# A nanobody against Myxococcales dihydroorotate dehydrogenase

The target, dihydroorotate dehydrogenase from a Myxococcales bacterium: MTSKPVYRILTNDEWRIARKKGFISANQADRKDGFIHLSSQETFLETAGRYYNPKDHPWVVELAPEKLMGEIRWELVGARKDIFPHFYGVEIPLMAVRAVARLCWGASGVCVQSWSSAQ

The starting nanobody, numbered sequentially like the target: QVQLQESGGGLVQAGGSLRLSCAASGRTFSRGAMGWFRQAPGKEREFVTAIDGITDFTNYADSVKGRFTISRDNAKNTAYLQMNSLKPEDTAVYYCAGGLYADDTDSYGDIYWGQGTQVTVSS

The two are predicted to dock like this:
């Protein structure tokens, strides 16, 4: 039985670096805000459309919360009028990644290409 | 092989302080995070705090924020946990954890755990 997943959106460069290093680093916005920004299954496409550029060729990774080294707090973000998982840790180990997919921009907005297992 | 060794645990009165150390040793060392977890009897291991390997980015469990401070000394490959205003509910075995990743490998990172040090806070 797996826990309900959380999601992290990465630029292609961020994902490439993470694979080389073995972990996903906090970005500058994360450090400024004091937590690593994650998304739920219901919110990651909107987050991608709001904050990411198709020319950065972004990815989404599905994370196993039980493998994260930190606390997840589900907090209201007023500007988004929704509750988001904020990860109060400092990095995401790649062993926490269960699956990865490329994001695409189509006529209906942001979409997910096929998921690949990270193992 | 990487090893993490905790020290500094013991018995302390409520309101007191302790400082834990976690020394990392081994041939392969990366710039991954170091942190602390704790496990009280009959409970699951819970996150306490972590510090990034390169920046000053830190985070704390809500239950310890304002009372505990993590720091690191990269020259000694050691992380420290200063625990102030200790409460009986802080009683647990404290485990050091480290993300020790090679900079130029395509392997997944590994999380290494120490054997733990007992902290007992009496009223």
């Amino acid at each position: 039985m797996t826990s309900k997943p959380v999601y992290r959106i990465l630029t292609n460069d961020e994902w490439r670096i993470a694979r080389k290093k073995g972990f996903i680093s906090a970005n500058q916005a994360d450090r400024k805000d004091g937590f690593i920004h994650l998304s739920s299954q219901e919110t990651f496409l909107e987050t991608a459309g709001r904050y990411y550029n198709p020319k950065d060729h972004p990815w989404v990774v599905e994370l196993a919360p039980e493998k994260l080294m930190g606390e997840i707090r589900w907090e209201l973000v007023g500007a988004r009028k929704d509750i988001f998982p904020h990860f109060y840790g400092v990095e995401i180990p790649l062993m926490a990644v269960r699956a990865v997919a490329r994001l695409c921009w189509g006529a209906s907005g942001v979409c997910v290409q096929s998921w690949s297992s990270a193992q | 092989q990487v090893q993490l060794q905790e020290s500094g645990g013991g018995l302390v009165q409520a309101g007191g302080s302790l400082r834990l150390s976690c020394a990392a040793s081994g041939r392969t060392f990366s710039r991954g995070a170091m942190g602390w977890f704790r496990q009280a009897p009959g409970k699951e291991r819970e996150f306490v705090t972590a510090i990034d390997g390169i920046t000053d980015f830190t985070n704390y469990a809500d239950s310890v924020k304002g009372r505990f401070t993590i720091s690191r000394d990269n020259a000694k490959n050691t992380a420290y946990l200063q625990m102030n205003s200790l409460k009986p509910e802080d009683t647990a075995v404290y485990y050091c954890a480290g993300g020790l990743y090679a900079d130029d490998t395509d392997s997944y990172g590994d999380i290494y755990w120490g054997q733990g040090t007992q902290v007992t806070v009496s009223s």

All structures here were modeled, so every effect on binding is a prediction rather than a measurement.

## The CDR loops around target E91

Design 1 combined A33L, F57G and Y101H. Binder A33 had made a backbone hydrogen bond to target E91, and binder F57 had rested against target A26, R31, G34, F35 and V90. Binder Y101 had covered target K21, G22 and F23 and hydrogen-bonded to E91. The combination was likely a large setback, and no reliable binding arrangement emerged. Removing the broadly contacting ring at 57 was one plausible cause.

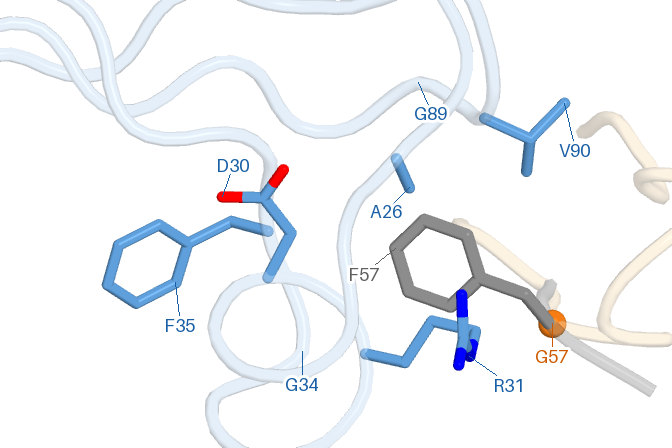
F57G overlaid on the earlier pose near target A26, R31, F35 and V90, with the old side chain gray, the new one orange and target residues blue. The close-ups each come from a single predicted structure, whose polar contacts are dashed; the text goes by what most predictions agree on, which may be fewer bonds.

Design 2 returned to the starting nanobody, still the working design, with D52N, Y101T and D106P. Binder D52 had sat near the similarly charged target E91, Y101 had spanned target K21 to F23 and E91, and D106 had lacked a steady partner. The resulting binder was predicted to grip far less firmly. Its placement was uncertain, but threonine may have been too short to replace tyrosine, outweighing any relief of repulsion at 52.

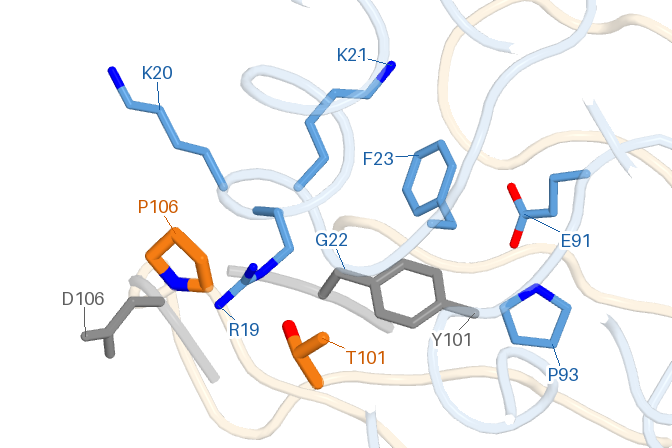
Y101T and D106P, with target K21, G22, F23 and E91.

Design 3 carried G32Y, A33H and F57Y. Binder G32 had grazed target F23 and E91, A33 had lain against E91, and F57 had occupied the patch around target A26 and V90. This variant was predicted to lose much of its affinity and had no dependable pose. Two new rings in CDR1 may have crowded E91.

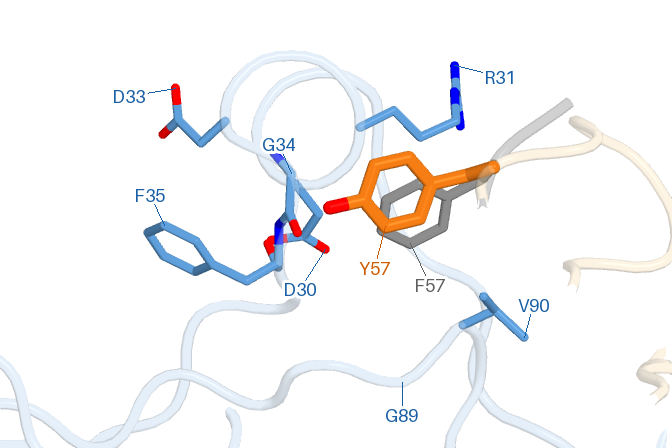
F57Y overlaid on the earlier pose, with target R31, G34, F35 and V90.

Design 4 tried I51W, Y108F and G109N. Binder I51 and G109 had only brushed target V90 and G22, respectively, while Y108 had leaned on target L94. The mutations greatly weakened predicted binding, leaving no trustworthy complex. Those sparse contacts did not explain the loss, though a tryptophan at the usually inward-facing position 51 could have distorted CDR2.

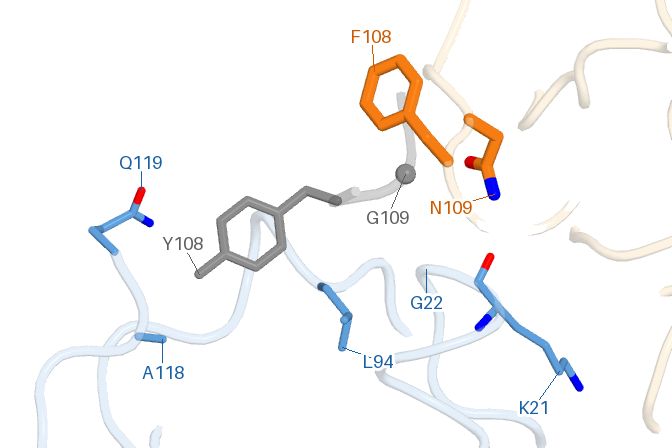
Y108F and G109N overlaid on the earlier pose, with target K21, G22 and L94.

Design 5 introduced N59K, Y101N and T105E. Binder N59 had hydrogen-bonded to the backbone of target G34 and G89, Y101 had contacted target F23 and E91 among others, and T105 had made no lasting contact. The variant's predicted grip loosened sharply, and its position on the target was unresolved. Two hydrogen-bonding side chains had been replaced at once, and either change could have been costly.

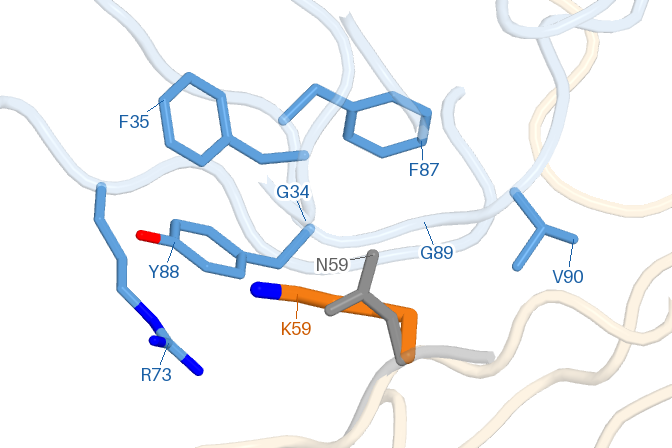
N59K overlaid on the earlier pose, with target G34, Y88 and G89.

Design 6 combined A33Y, D52W and F57R. Binder A33 and D52 had both been close to target E91, and F57 had lain against target R31 and its neighbors. This was likely a major setback, with no credible pose. Two large aromatics may not have fitted beside E91, and arginine at 57 would have brought positive charge toward target R31.

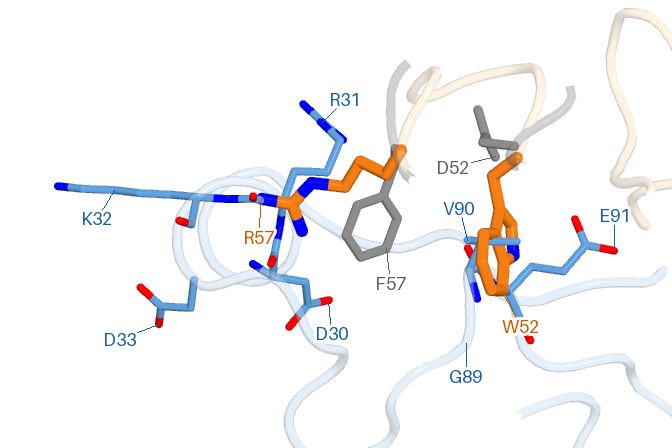
F57R and D52W overlaid on the earlier pose, with target R31, V90 and E91.

## CDR2 and the surface around target R31

Design 7 made T55D, F57Y and G99R in the starting nanobody. Binder T55 had touched target R31, F57 had covered the patch around it, and G99 had barely reached target E91. These yielded a binder predicted to grip more firmly, which became the working design.

In a shifted pose, binder D55 formed a salt bridge with target R31, and Y57 kept target A26, R31 and V90. Binder R99 reached the backbone of target K67 and lay against P93. Binder A33 lost its bond to target E91, while D52 escaped that residue's charge. The new polar links probably helped, though no mutation could be credited alone. F57Y had also appeared in design 3, so its companions evidently mattered.

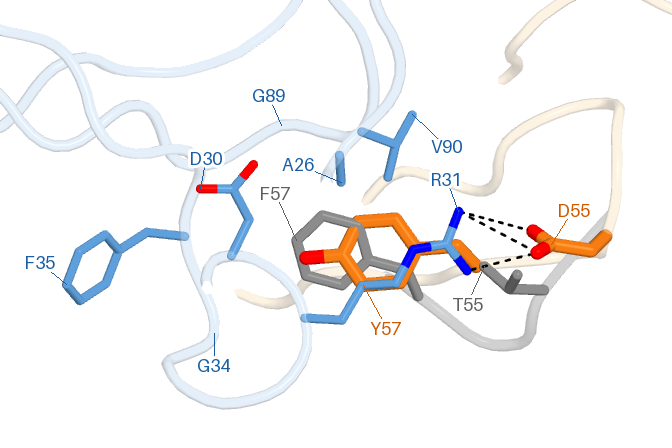
F57Y and T55D, with target A26, R31 and V90.

Design 8 added R31D, D52S and A102G. The binder's own R31 and A102 had lacked steady contacts, and D52 had rested on target V90. The variant gained predicted affinity and became the working design. Binder S52 kept V90 and hydrogen-bonded to target E91, plausibly because a small neutral hydroxyl can approach a carboxylate that would repel aspartate. Binder D55 gained target K21 and F23, and F47 made a backbone hydrogen bond to target E71. The other two mutated residues still had no stable partners.

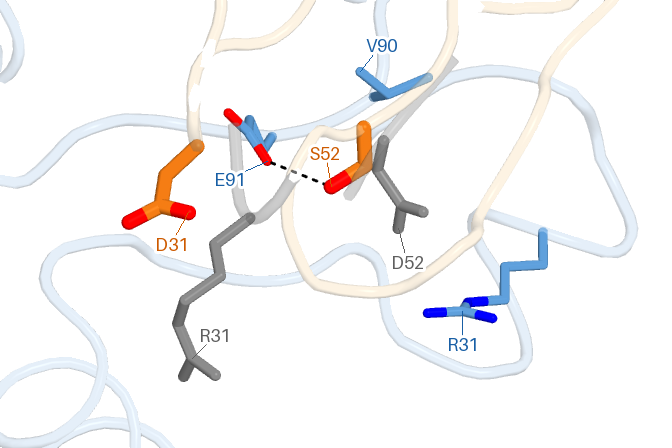
Binder mutations D52S and R31D, with target R31, V90 and E91.

Design 9 tried G53A, D55L and G109A. Binder G53 had had no regular partner, and G109 had skimmed target M95. Binder D55 had paired with target K21, touched F23 and hydrogen-bonded to S25. The set severely weakened predicted binding. Binder L55 merely grazed target R31, both alanines added nothing, and S52 lost its bond to target E91. Leucine can form neither a salt bridge nor a side-chain hydrogen bond, making it the leading suspect.

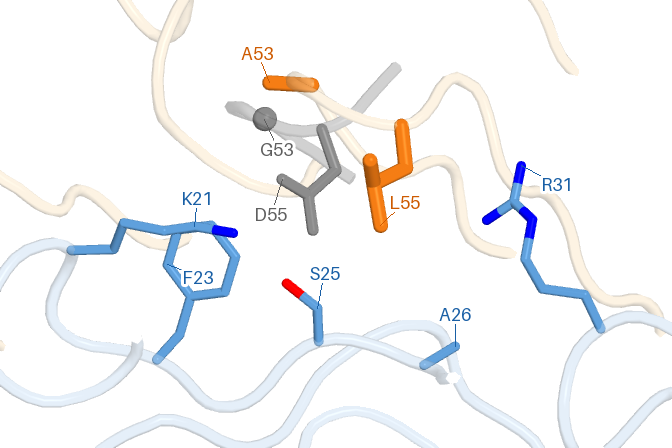
D55L and G53A, with target K21, F23, S25 and R31.

Design 10 carried D55S, Y57H and A97R. Binder D55 had engaged target K21, F23 and S25, Y57 had covered target A26, R31 and V90, and A97 had touched target M69. The predicted grip loosened greatly, and no convincing complex formed. Losing the charge at 55, shrinking the ring at 57 or forcing arginine against M69 could each have contributed.

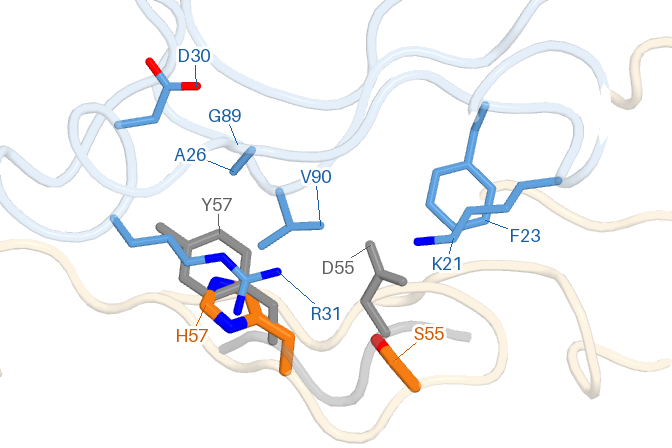
Y57H and D55S overlaid on the earlier pose, with target K21, A26, R31 and V90.

## Packing against target F23 and V90

Design 11 introduced M34W, S52Y and I54W. Binder M34 had just reached target M69, S52 had contacted target V90 and E91, and I54 had sat on target F23. This was likely a severe setback, with no settled pose. Three large rings probably demanded more room than the interface or the nanobody's core offered.

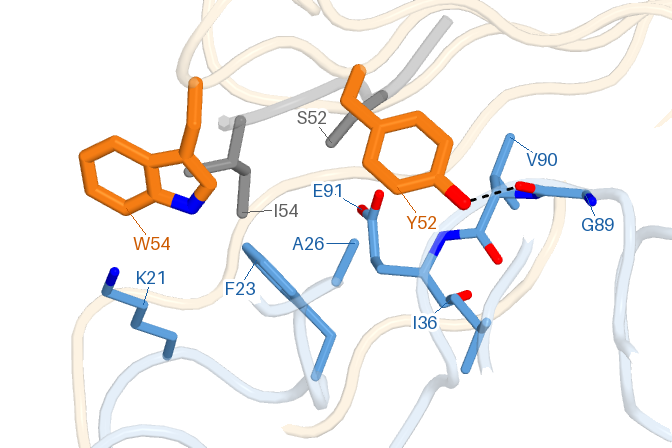
S52Y and I54W, with target F23, V90 and E91.

Design 12 combined S52L, I54L and N59Q. Binder S52 had hydrogen-bonded to target E91, I54 had touched target F23, and N59 had bridged the backbone of target G34 and G89. They gave a binder expected to grip far less firmly.

The pose moved. Binder L52 met target V90 and E91 without a hydrogen bond, L54 left F23, and Q59 kept only the G34 bond of the original pair. Binder D55 also lost target K21. A new salt bridge between binder D62 and target R73 apparently could not compensate, suggesting that even conservative swaps could upset this loop's fit.

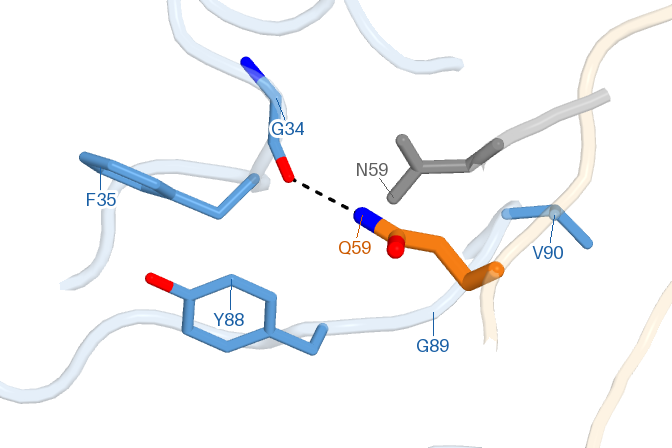
N59Q, with target G34, Y88, G89 and V90.

## CDR3 beside target K67 and P93

Design 13 made R99Q, L100Y and D103G. Binder R99 had bonded to the backbone of target K67 and rested on P93, whereas L100 and D103 had made no persistent contacts. The variant gained predicted affinity and replaced design 8 as the working design.

Binder Q99 kept both contacts and added target M69, and Y108 settled against target M95. Glutamine may have suited the site by keeping the hydrogen bond without placing a positive charge near K67. Binder Y100 and G103 had no steady partners, although indirect effects on the loop remained possible.

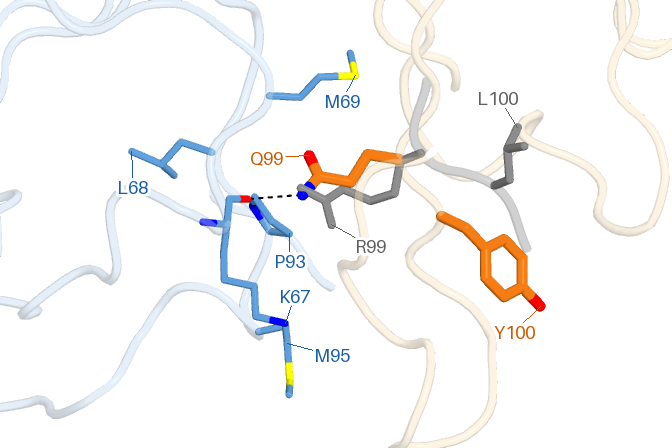
R99Q and L100Y, with target K67, M69, P93 and M95.

## CDR2 along target G89 to E91

Design 14 restored starting residues through S52D, D55T and Y57F. Binder S52 had bonded to target E91, D55 had engaged target K21, F23, S25 and R31, and Y57 had covered target A26, R31 and V90. The reversions greatly weakened predicted binding. Binder F57 kept the same partners, but T55 lost both salt bridges and D52 put negative charge beside E91. Charge was therefore the likelier explanation.

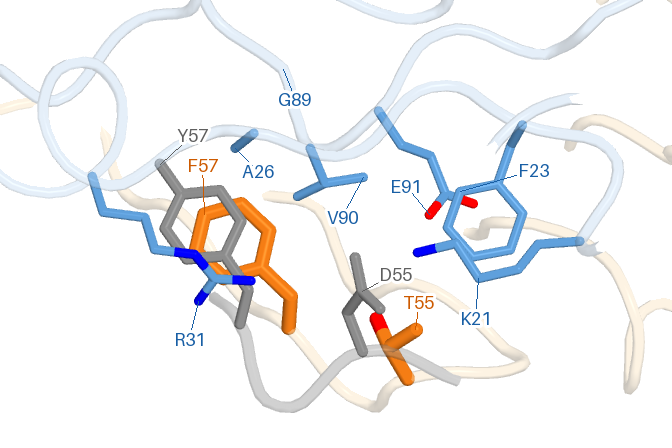
Y57F and D55T, with target K21, A26, R31 and V90.

Design 15 tried G32S, N59I and Y108F. Binder G32 had brushed target E91, N59 had bonded to the backbone of target G34 and G89, and Y108 had lain on target M95. The predicted grip loosened, though less drastically than in design 14. Binder I59 touched target G34, Y88, G89 and V90 but could not supply the hydrogen bonds, which may have mattered more than packing. Binder S32 had no steady contact, F108 moved to target G22, and D55 lost target K21 and F23.

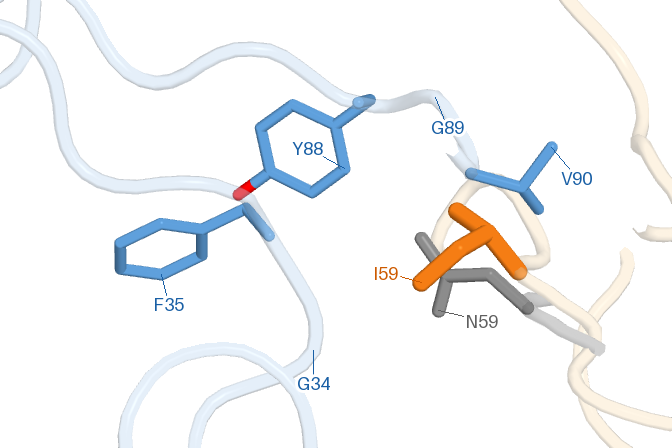
N59I, with target G34, Y88, G89 and V90.

Design 16 combined S52D, Y57F and Y100L. Binder S52 had bonded to target E91, Y57 had rested on target A26, R31 and V90, and Y100 had had no fixed partner. This was likely a large setback. Binder F57 kept its contacts and L100 gained none, but D52 again faced E91's charge. Although unmutated, binder D55 lost target K21, F23 and S25, suggesting that its fit depended on neighboring residues.

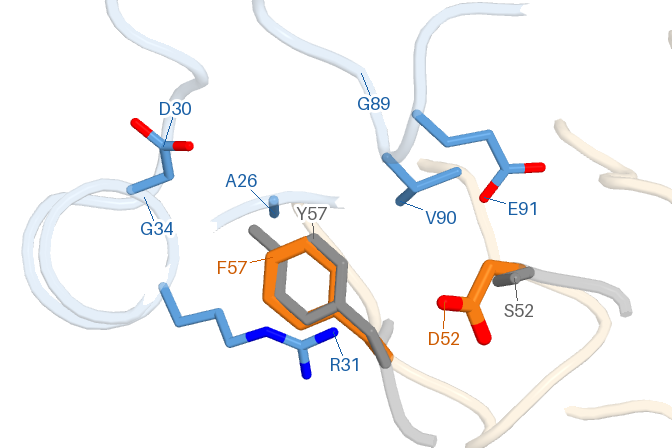
Y57F and S52D, with target A26, R31, V90 and E91.

## The whole interface

Design 13 was the best overall, with a confidently modeled interface and far better predicted binding than the start. It carried R31D, D52S, T55D, F57Y, G99Q, L100Y, A102G and D103G.

Its sequence: QVQLQESGGGLVQAGGSLRLSCAASGRTFSDGAMGWFRQAPGKEREFVTAISGIDDYTNYADSVKGRFTISRDNAKNTAYLQMNSLKPEDTAVYYCAGQYYGGDTDSYGDIYWGQGTQVTVSS

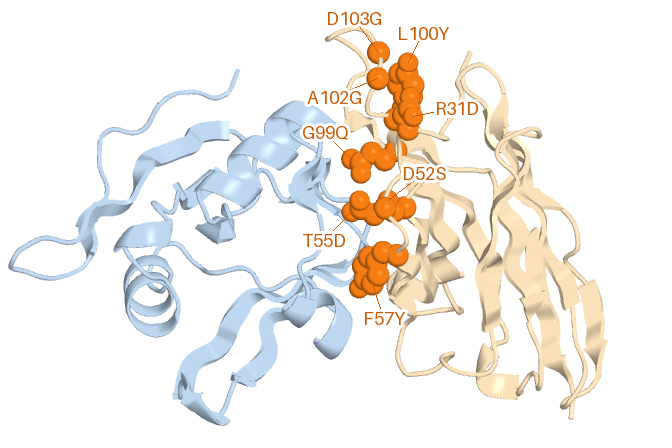
The final complex, with the target pale blue, the binder pale orange and side chains differing from the start as orange spheres.

Because mutations always came in groups, each positional preference remained an inference. In CDR2, the predictions favored a small neutral hydrogen-bonding residue at 52 for target E91, and aspartate at 55 for target K21, S25 and R31. They also favored an aromatic at 57, tyrosine in the best designs, over target A26, R31 and V90. Isoleucine at 54 supplied packing on target F23, and asparagine at 59 fitted the backbone of target G34 and G89.

In CDR3, they favored glutamine at 99 beside target K67, M69 and P93, and keeping tyrosine at 101 for target F23 and E91. Binder D110 paired with target K67, while binder F37, A97 and I111 gave target M69 nonpolar surroundings, and F47 lay along target E71, Y88 and G89.

The predictions argued against bulk at binder 33 or 52, negative charge at 52, losing the charge at 55, shrinking the rings at 57 or 101, and trading the hydrogen bonds at 59 for nonpolar contact.